Fitting a minibinder to a charged, loop-rich surface

A protein surface that mixes positive charges, exposed backbone and greasy side chains asks several things of a binder at once. It must cover the nonpolar patches while finding partners for any polar groups it takes away from water. Our target, a DUF1643 domain-containing protein from Alphaproteobacteria, presents such a site. All structures and binding effects here are computational predictions, with no experimental measurements behind them.

Target sequence: MSAVLSPCENYRYRLERNVSMFGPVAAVIMVNPSTADAEVDDATIRRVVGFGKRLGWSKVIVGNVFAYRATDIRHLARASDPVGPDNAMHLREILEAAEVTIVAWGTLSKLPVGLREQWRIVSETAESLTVPLKCFGVTKDGHPRHPLMISYQTALEDWCGV

Starting binder sequence: SDIIELFLEVAKEMGDDDIDIAELKEKIAKLSDEDKEEHRELMRRYRATGDNDFLQEAAMWGNLFN

Folding the sequences together gives this model.
Amino acid sequence: MSAVLSPCENYRYRLERNVSMFGPVAAVIMVNPSTADAEVDDATIRRVVGFGKRLGWSKVIVGNVFAYRATDIRHLARASDPVGPDNAMHLREILEAAEVTIVAWGTLSKLPVGLREQWRIVSETAESLTVPLKCFGVTKDGHPRHPLMISYQTALEDWCGV
Amino acid sequence: SDIIELFLEVAKEMGDDDIDIAELKEKIAKLSDEDKEEHRELMRRYRATGDNDFLQEAAMWGNLFN
Repeated sequence: MSAVLSPCENYRYRLERNVSMFGPVAAVIMVNPSTADAEVDDATIRRVVGFGKRLGWSKVIVGNVFAYRATDIRHLARASDPVGPDNAMHLREILEAAEVTIVAWGTLSKLPVGLREQWRIVSETAESLTVPLKCFGVTKDGHPRHPLMISYQTALEDWCGV
Repeated sequence: SDIIELFLEVAKEMGDDDIDIAELKEKIAKLSDEDKEEHRELMRRYRATGDNDFLQEAAMWGNLFN
């Protein structure tokens, strides 16, 4: 288990968890990191690992649309650079490393208005790498559901954008 | 508290058994009264409509889950 943080620790670009001895390496791309780090899971990371156990992943790599660490996504607007200077590089590396890629950033309704298009960078990077995207279903706005508050029995489906 | 009970009831309906109750209590204790009320409102709207978007919104904000 590991995490890649910025030197100032305000950004988490990548988090990894071992799930099983065998199976594909999965990526899960969410909206932004909160409290989980190299040694400590939060509820979202426990949920992601739980899906990995059901789906037979060997490892999961977590990336985010915004690398800025905030427990309250409204605070992303307060950061001068909520994406983070190294996030594009880490997202590319994550997408290249994964054998299955899940997007799961949830509805955009709580994001500050000016930040609501940033998810397109993830889609554009995946398209440039010919990486198909999966999700656990979509919200009414067409965005991929966050892993909290959905059943472990939820199937993966293709996600083709909004 | 009523937020904890409401959240656990919905999580049980979703088959989510991974909830750390002590962690949840600690995070709820850190919320302002305004944030607590917003979370209750989202859960109430979910109950009234069945609209999962309210659960997704509740899960992603107010820092109860991260």

The binder has 66 residues and four helices. Its acidic side chains form salt bridges with the target's R46, R47, R74, K110 and K140. Helices 1 and 4 meet the target loop carrying H146, L148 and M149, and the binder's tail reaches the target's S34 and T44. Each round mutates the baseline, the best design so far, and is compared with it.

Round 1 makes E23D in binder helix 2, which our model estimates leaves binding about the same. E23 forms a salt bridge with the target's R46, whereas aspartate, one carbon shorter, holds no lasting contact. Binder M14 meanwhile gains a backbone hydrogen bond to target R47. The bridge seems dispensable here, or its loss is offset. The baseline stays.

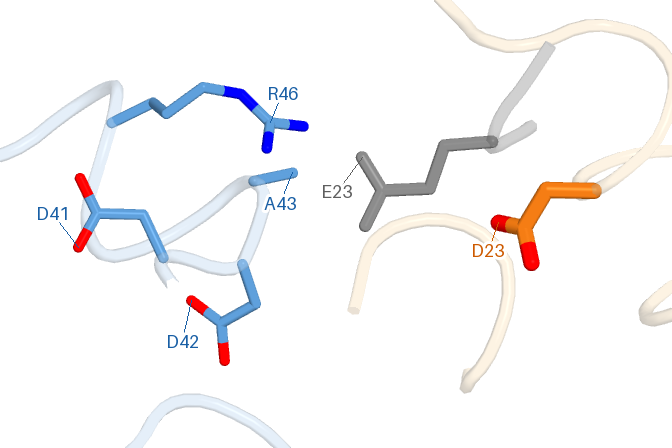
E23D near target D42, A43 and R46, with the old side chain gray, the new one orange and target residues blue. Dashes in these pictures mark polar contacts in a single prediction; the text follows the consensus of the predictions, so the two can differ.

The bottom line on round 2, Q56F in helix 4, is much poorer predicted binding. Q56 lies against the target's T139, R145 and H146 and hydrogen-bonds to the backbone of H146 and L148. Phenylalanine is bulkier and cannot make those bonds, a likely reason for the drop, although the variant cannot be placed reliably on the target. We keep Q56.

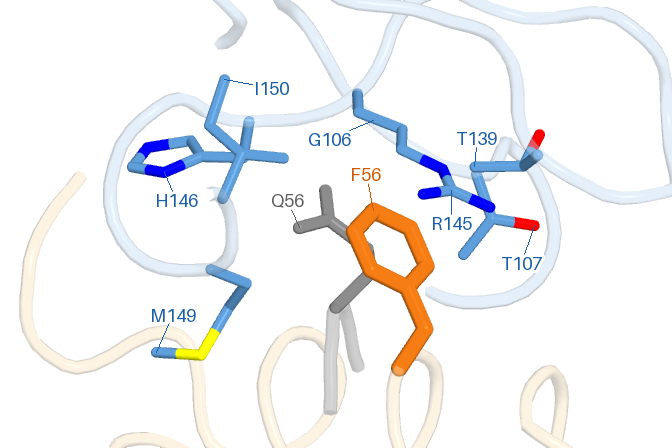
Q56F with target T139, R145, H146 and M149.

In round 3, A59R in helix 4 together with N66V in the tail is predicted to reduce affinity sharply. A59 rests on the target's L148, while N66 hydrogen-bonds to S34, T35 and T44. Arginine may crowd the first site, and valine removes a polar side chain from the second. With two changes and no trustworthy bound structure, we cannot divide the blame. Neither is kept.

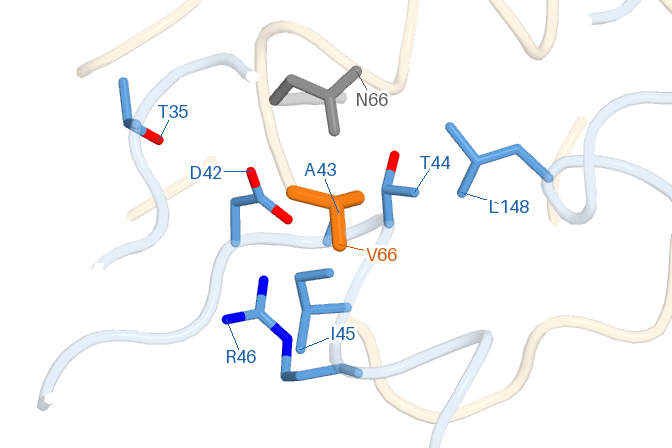
N66V, with the variant laid onto the earlier design's pose, near target T35, D42 and T44.

If you make F7M and F65L, as round 4 does, predicted binding goes down. F7 in helix 1 only grazes the target's M149, while F65 in the tail packs against L148 and pairs its backbone with A43. Both replacements are still hydrophobic, so the size or shape of an aromatic ring may matter. The variant's placement is uncertain, and the baseline stands.

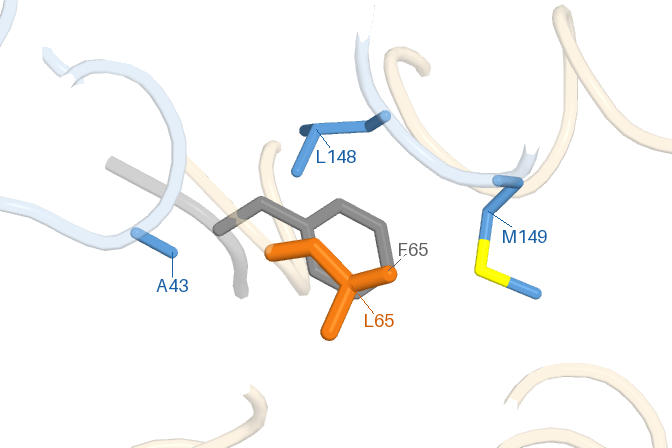
F65L with target A43, L148 and M149.

Round 5 makes D16H, in the loop after helix 1, which our model estimates boosts binding. D16 forms a salt bridge with the target's R47. Histidine gives that up but still lies against R47, and it also packs on L148 and hydrogen-bonds to its backbone. A compact polar ring plausibly suits this meeting of charged and greasy groups. Other contacts rearrange too, with binder M60 reaching target I73 and binder E23 losing its bridge to R46. H16 enters the baseline.

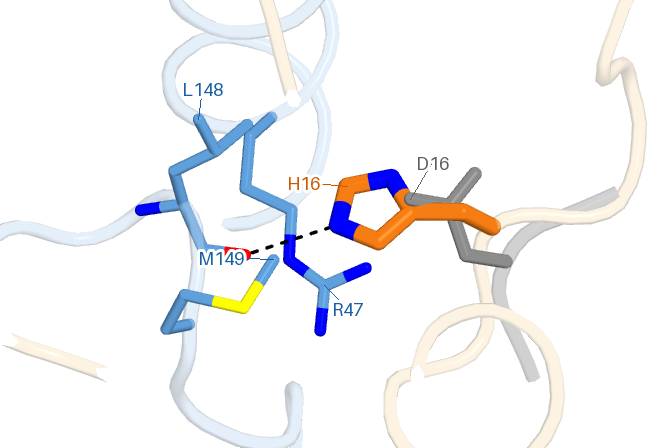
D16H, with the old binder laid onto the new pose, beside target R47, L148 and M149.

For round 6, I19E in helix 2, the bottom line is greatly improved predicted binding. I19 has no persistent target contact, whereas glutamate packs against the target's R46 and forms a salt bridge with it. The binder also shifts, bringing F7, V10 and A11 of helix 1 onto target M149, while binder M60 leaves V31 and I73. The gain could come from the new contact, the new seating or both. E19 is carried forward.

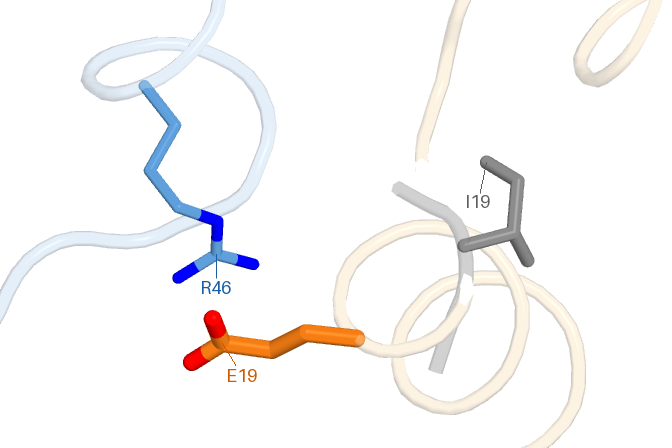
I19E, with the old binder laid onto the new pose, beside target R46.

In round 7, E19R combined with L42Y in helix 3 is predicted to be roughly affinity-neutral. R19 still packs against the target's R46, but now puts like charges together. Y42, like the leucine before it, only brushes target K110. Unless tyrosine hides a penalty, the salt bridge alone cannot explain the previous gain, and a long polar side chain lying along R46 may be what counts. The baseline keeps E19 and L42.

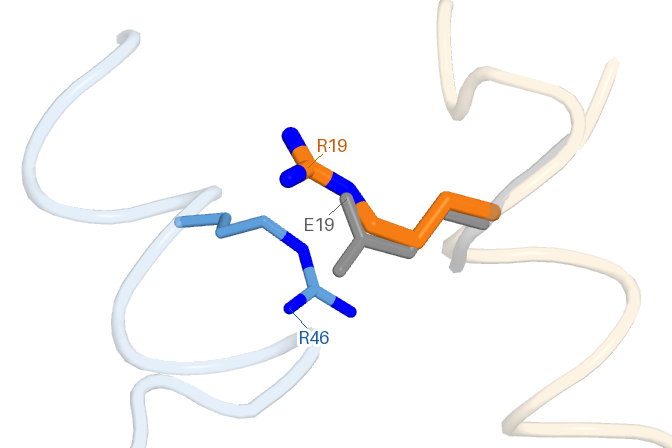
E19R beside target R46.

If you make E57R in helix 4, as in round 8, binding is expected to fall. E57 packs against the target's K110 and pairs with its charge, whereas arginine loses both interactions and merely skims T107. Binder W61 also leaves target R74, and new packing by the tail does not compensate. This position appears to prefer an acid facing the lysine, so E57 stays.

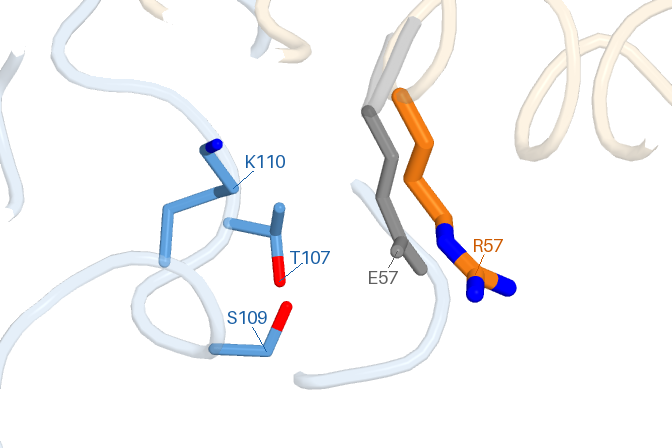
E57R with target T107, S109 and K110.

Round 9 makes W61F, just after helix 4, and our model estimates little change in binding. Tryptophan spans the target's R74 and K110, while the smaller phenylalanine reaches only K110. Aromatic rings often lie favorably against these long basic side chains, but the contact with R74 seems to add little. The baseline is unchanged.

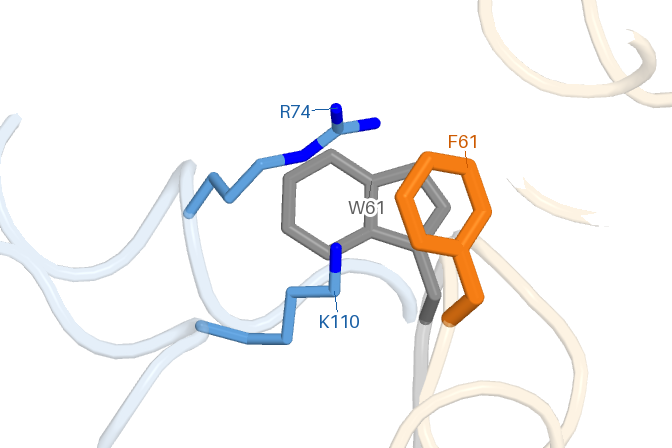
W61F with target R74 and K110.

The bottom line on round 10, G15Q with A59L, is that predicted binding is essentially unaffected. In the loop after helix 1, Q15 settles against the target's Y152, which glycine hardly touches. L59 extends the alanine's contact with target M149 to H146 and L148, while neighboring binder M60 loses G106. There is evidently room for leucine, but the extra contacts bring no net benefit, and neither mutation is adopted.

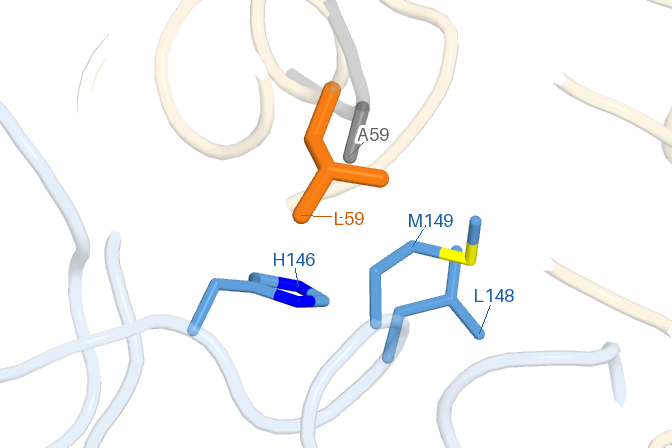
A59L with target H146, L148 and M149.

Round 11 pairs H16D with N66V, a combination predicted to reduce affinity greatly. D16 recovers its salt bridge with the target's R47 but gives up histidine's packing and hydrogen bond at L148. V66 packs on target N32, which N66 only grazes in this baseline. Undoing round 5 probably accounts for some of the loss. N66V has now appeared in two much weaker variants, which makes it suspect without isolating its effect. Both mutations are dropped.

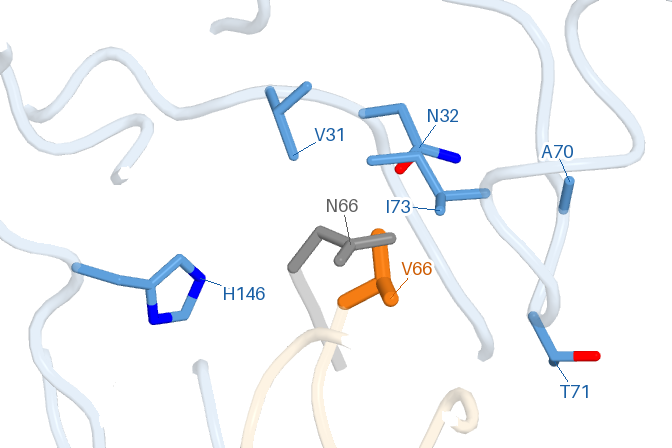
N66V with target V31, N32, A70 and T71.

If you make L55M in helix 4, as round 12 does, predicted binding stays about where it is. Leucine and methionine both pack against the target's M149. They are nonpolar and similar in size, and this contact seems indifferent to the exact shape. We keep L55.

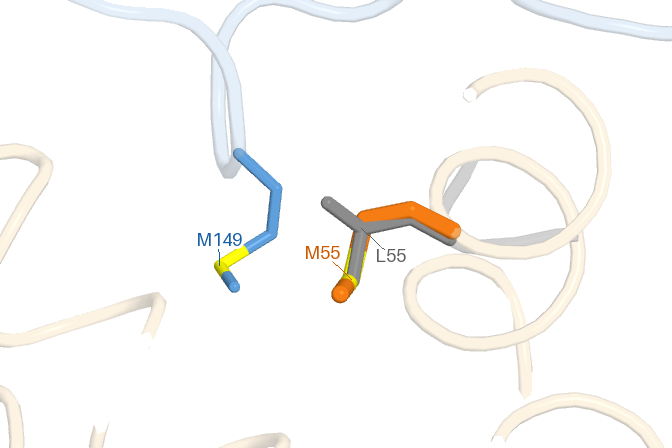
L55M beside target M149.

Round 13 makes L24Q and A59D, which our model estimates greatly diminish binding. L24 in helix 2 lightly touches the target's A43 and L148, and glutamine loses even that. D59 trades alanine's contact with M149 for packing on H146 and L148 and a hydrogen bond to H146. That bond may not repay the cost of taking a charge out of water, and Q24 could also disturb the binder's own packing. The two effects cannot be separated, and the baseline stands.

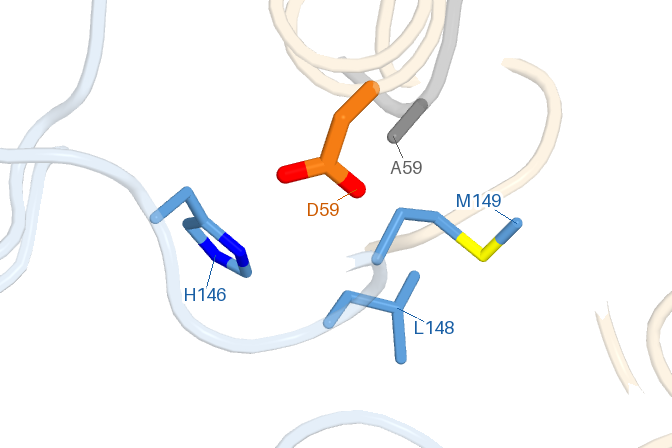
A59D with target H146, L148 and M149.

On round 14, H16R, the bottom line is far poorer predicted binding. Arginine retains histidine's packing against the target's R47 and L148, and even the hydrogen bond to the L148 backbone. However, it puts a positive charge beside R47, and binder D20 loses contact with target A43. Repulsion or excess length is a plausible cause. Since aspartate also trails histidine, simply opposing the charge of R47 is not enough. H16 remains.

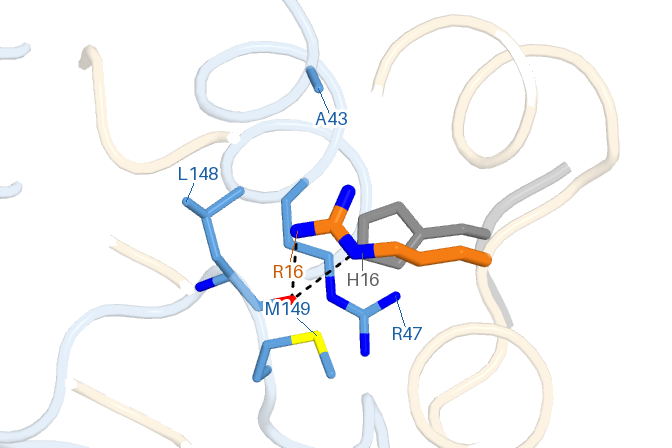
H16R with target A43, R47, L148 and M149.

In round 15, L64D in the tail is predicted to be close to affinity-neutral. L64 scarcely reaches the target's T71, while D64 packs against it and forms a backbone-to-backbone hydrogen bond. Such a bond does not use the acidic group, and the closer contact yields no clear gain. The baseline keeps L64.

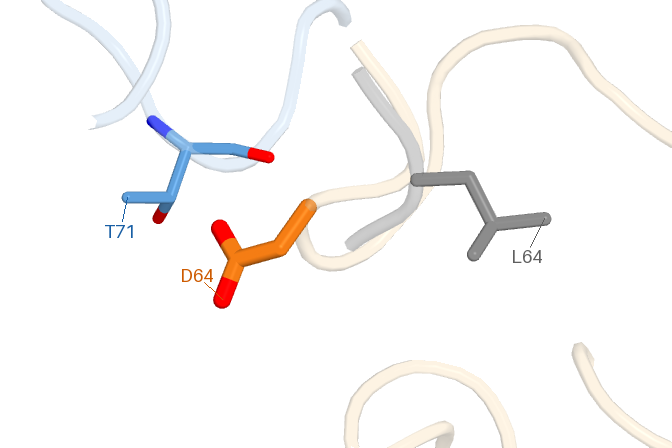
L64D beside target T71.

If you make N66M, as in round 16, expected binding barely moves. N66 has only glancing contacts in this baseline, whereas methionine packs against the target's P33, S34, D42, T44 and I45. A nonpolar residue is therefore acceptable here. If valine is harmful, its branched shape is a likelier reason than lost polarity. N66 is retained.

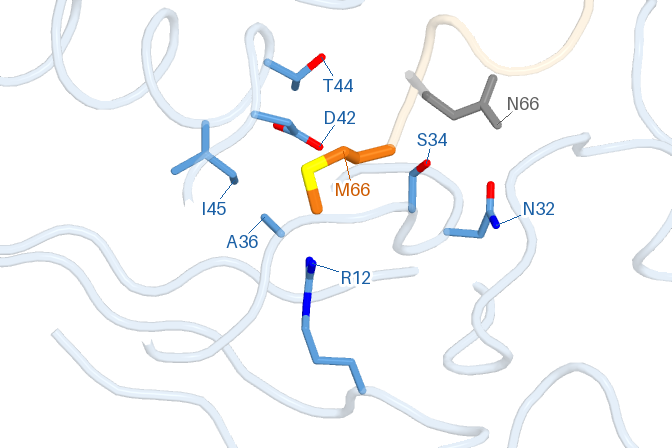
N66M with target S34, D42, T44 and I45.

Round 17 makes W61T and L64I, which our model estimates strengthen binding. Threonine replaces tryptophan's packing on the target's R74 and K110 with a hydrogen bond to K110, while I64 grazes L148 instead of T71. In the tail, F65 gains packing on target I73, and the backbones of F65 and N66 hydrogen-bond to T44 and S34. Binder M14 and H16 lose packing on S151 and L148, respectively. A better-seated tail may explain the gain, but the credit belongs to the pair, and both are kept.

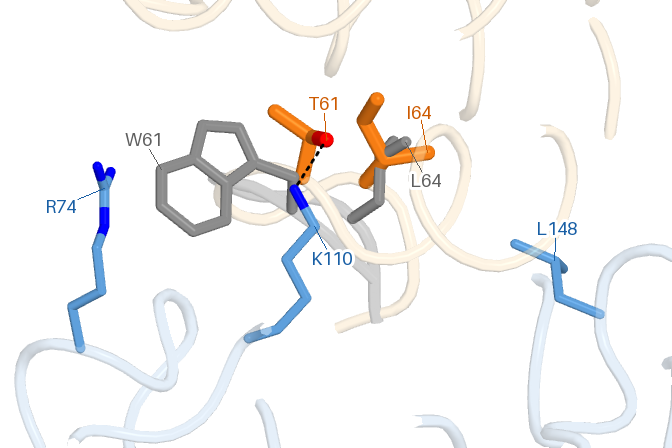
W61T and L64I with target R74, K110 and L148.

This design is the best overall. It carries D16H, I19E, W61T and L64I, has a confidently modelled interface, and is predicted to bind far better than the starting binder.

Final binder sequence: SDIIELFLEVAKEMGHDDEDIAELKEKIAKLSDEDKEEHRELMRRYRATGDNDFLQEAAMTGNIFN

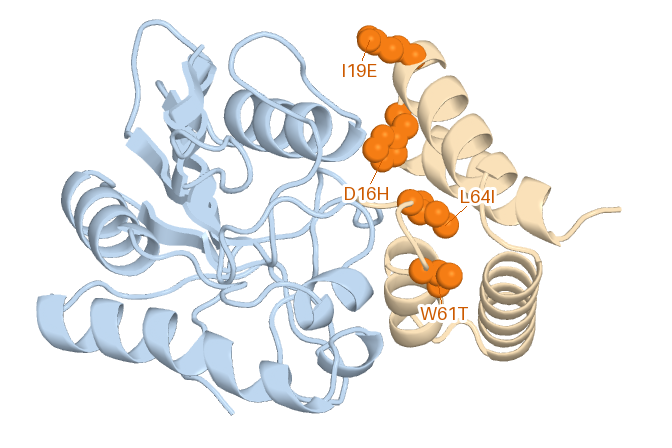
The final complex, with the target pale blue, the binder pale orange and side chains that differ from the start as orange spheres.

For this target, the predictions favor a nonpolar cover over M149, supplied by binder F7, V10, A11, M14, L55 and A59, with polar partners for the backbone nearby. Those partners are Q56, bonded to target H146, and H16, bonded to target L148 and lying against R47. Around them, the predictions favor a long polar residue at binder position 19 beside target R46 and glutamate at 57 beside K110. In the tail, they favor T61 together with I64, in a design where F65 packs against target V31, I73 and H146.

The predictions argue against phenylalanine at binder position 56, arginine at 16 or 57, and a return to aspartate at 16. Charged residues at 59, glutamine at 24, valine at 66 and the loss of the rings at 7 and 65 also call for caution, though each appears only in paired mutations. Extra contact alone does not reliably improve predicted binding, so match each side chain's charge, shape and hydrogen bonding to the part of the target it faces.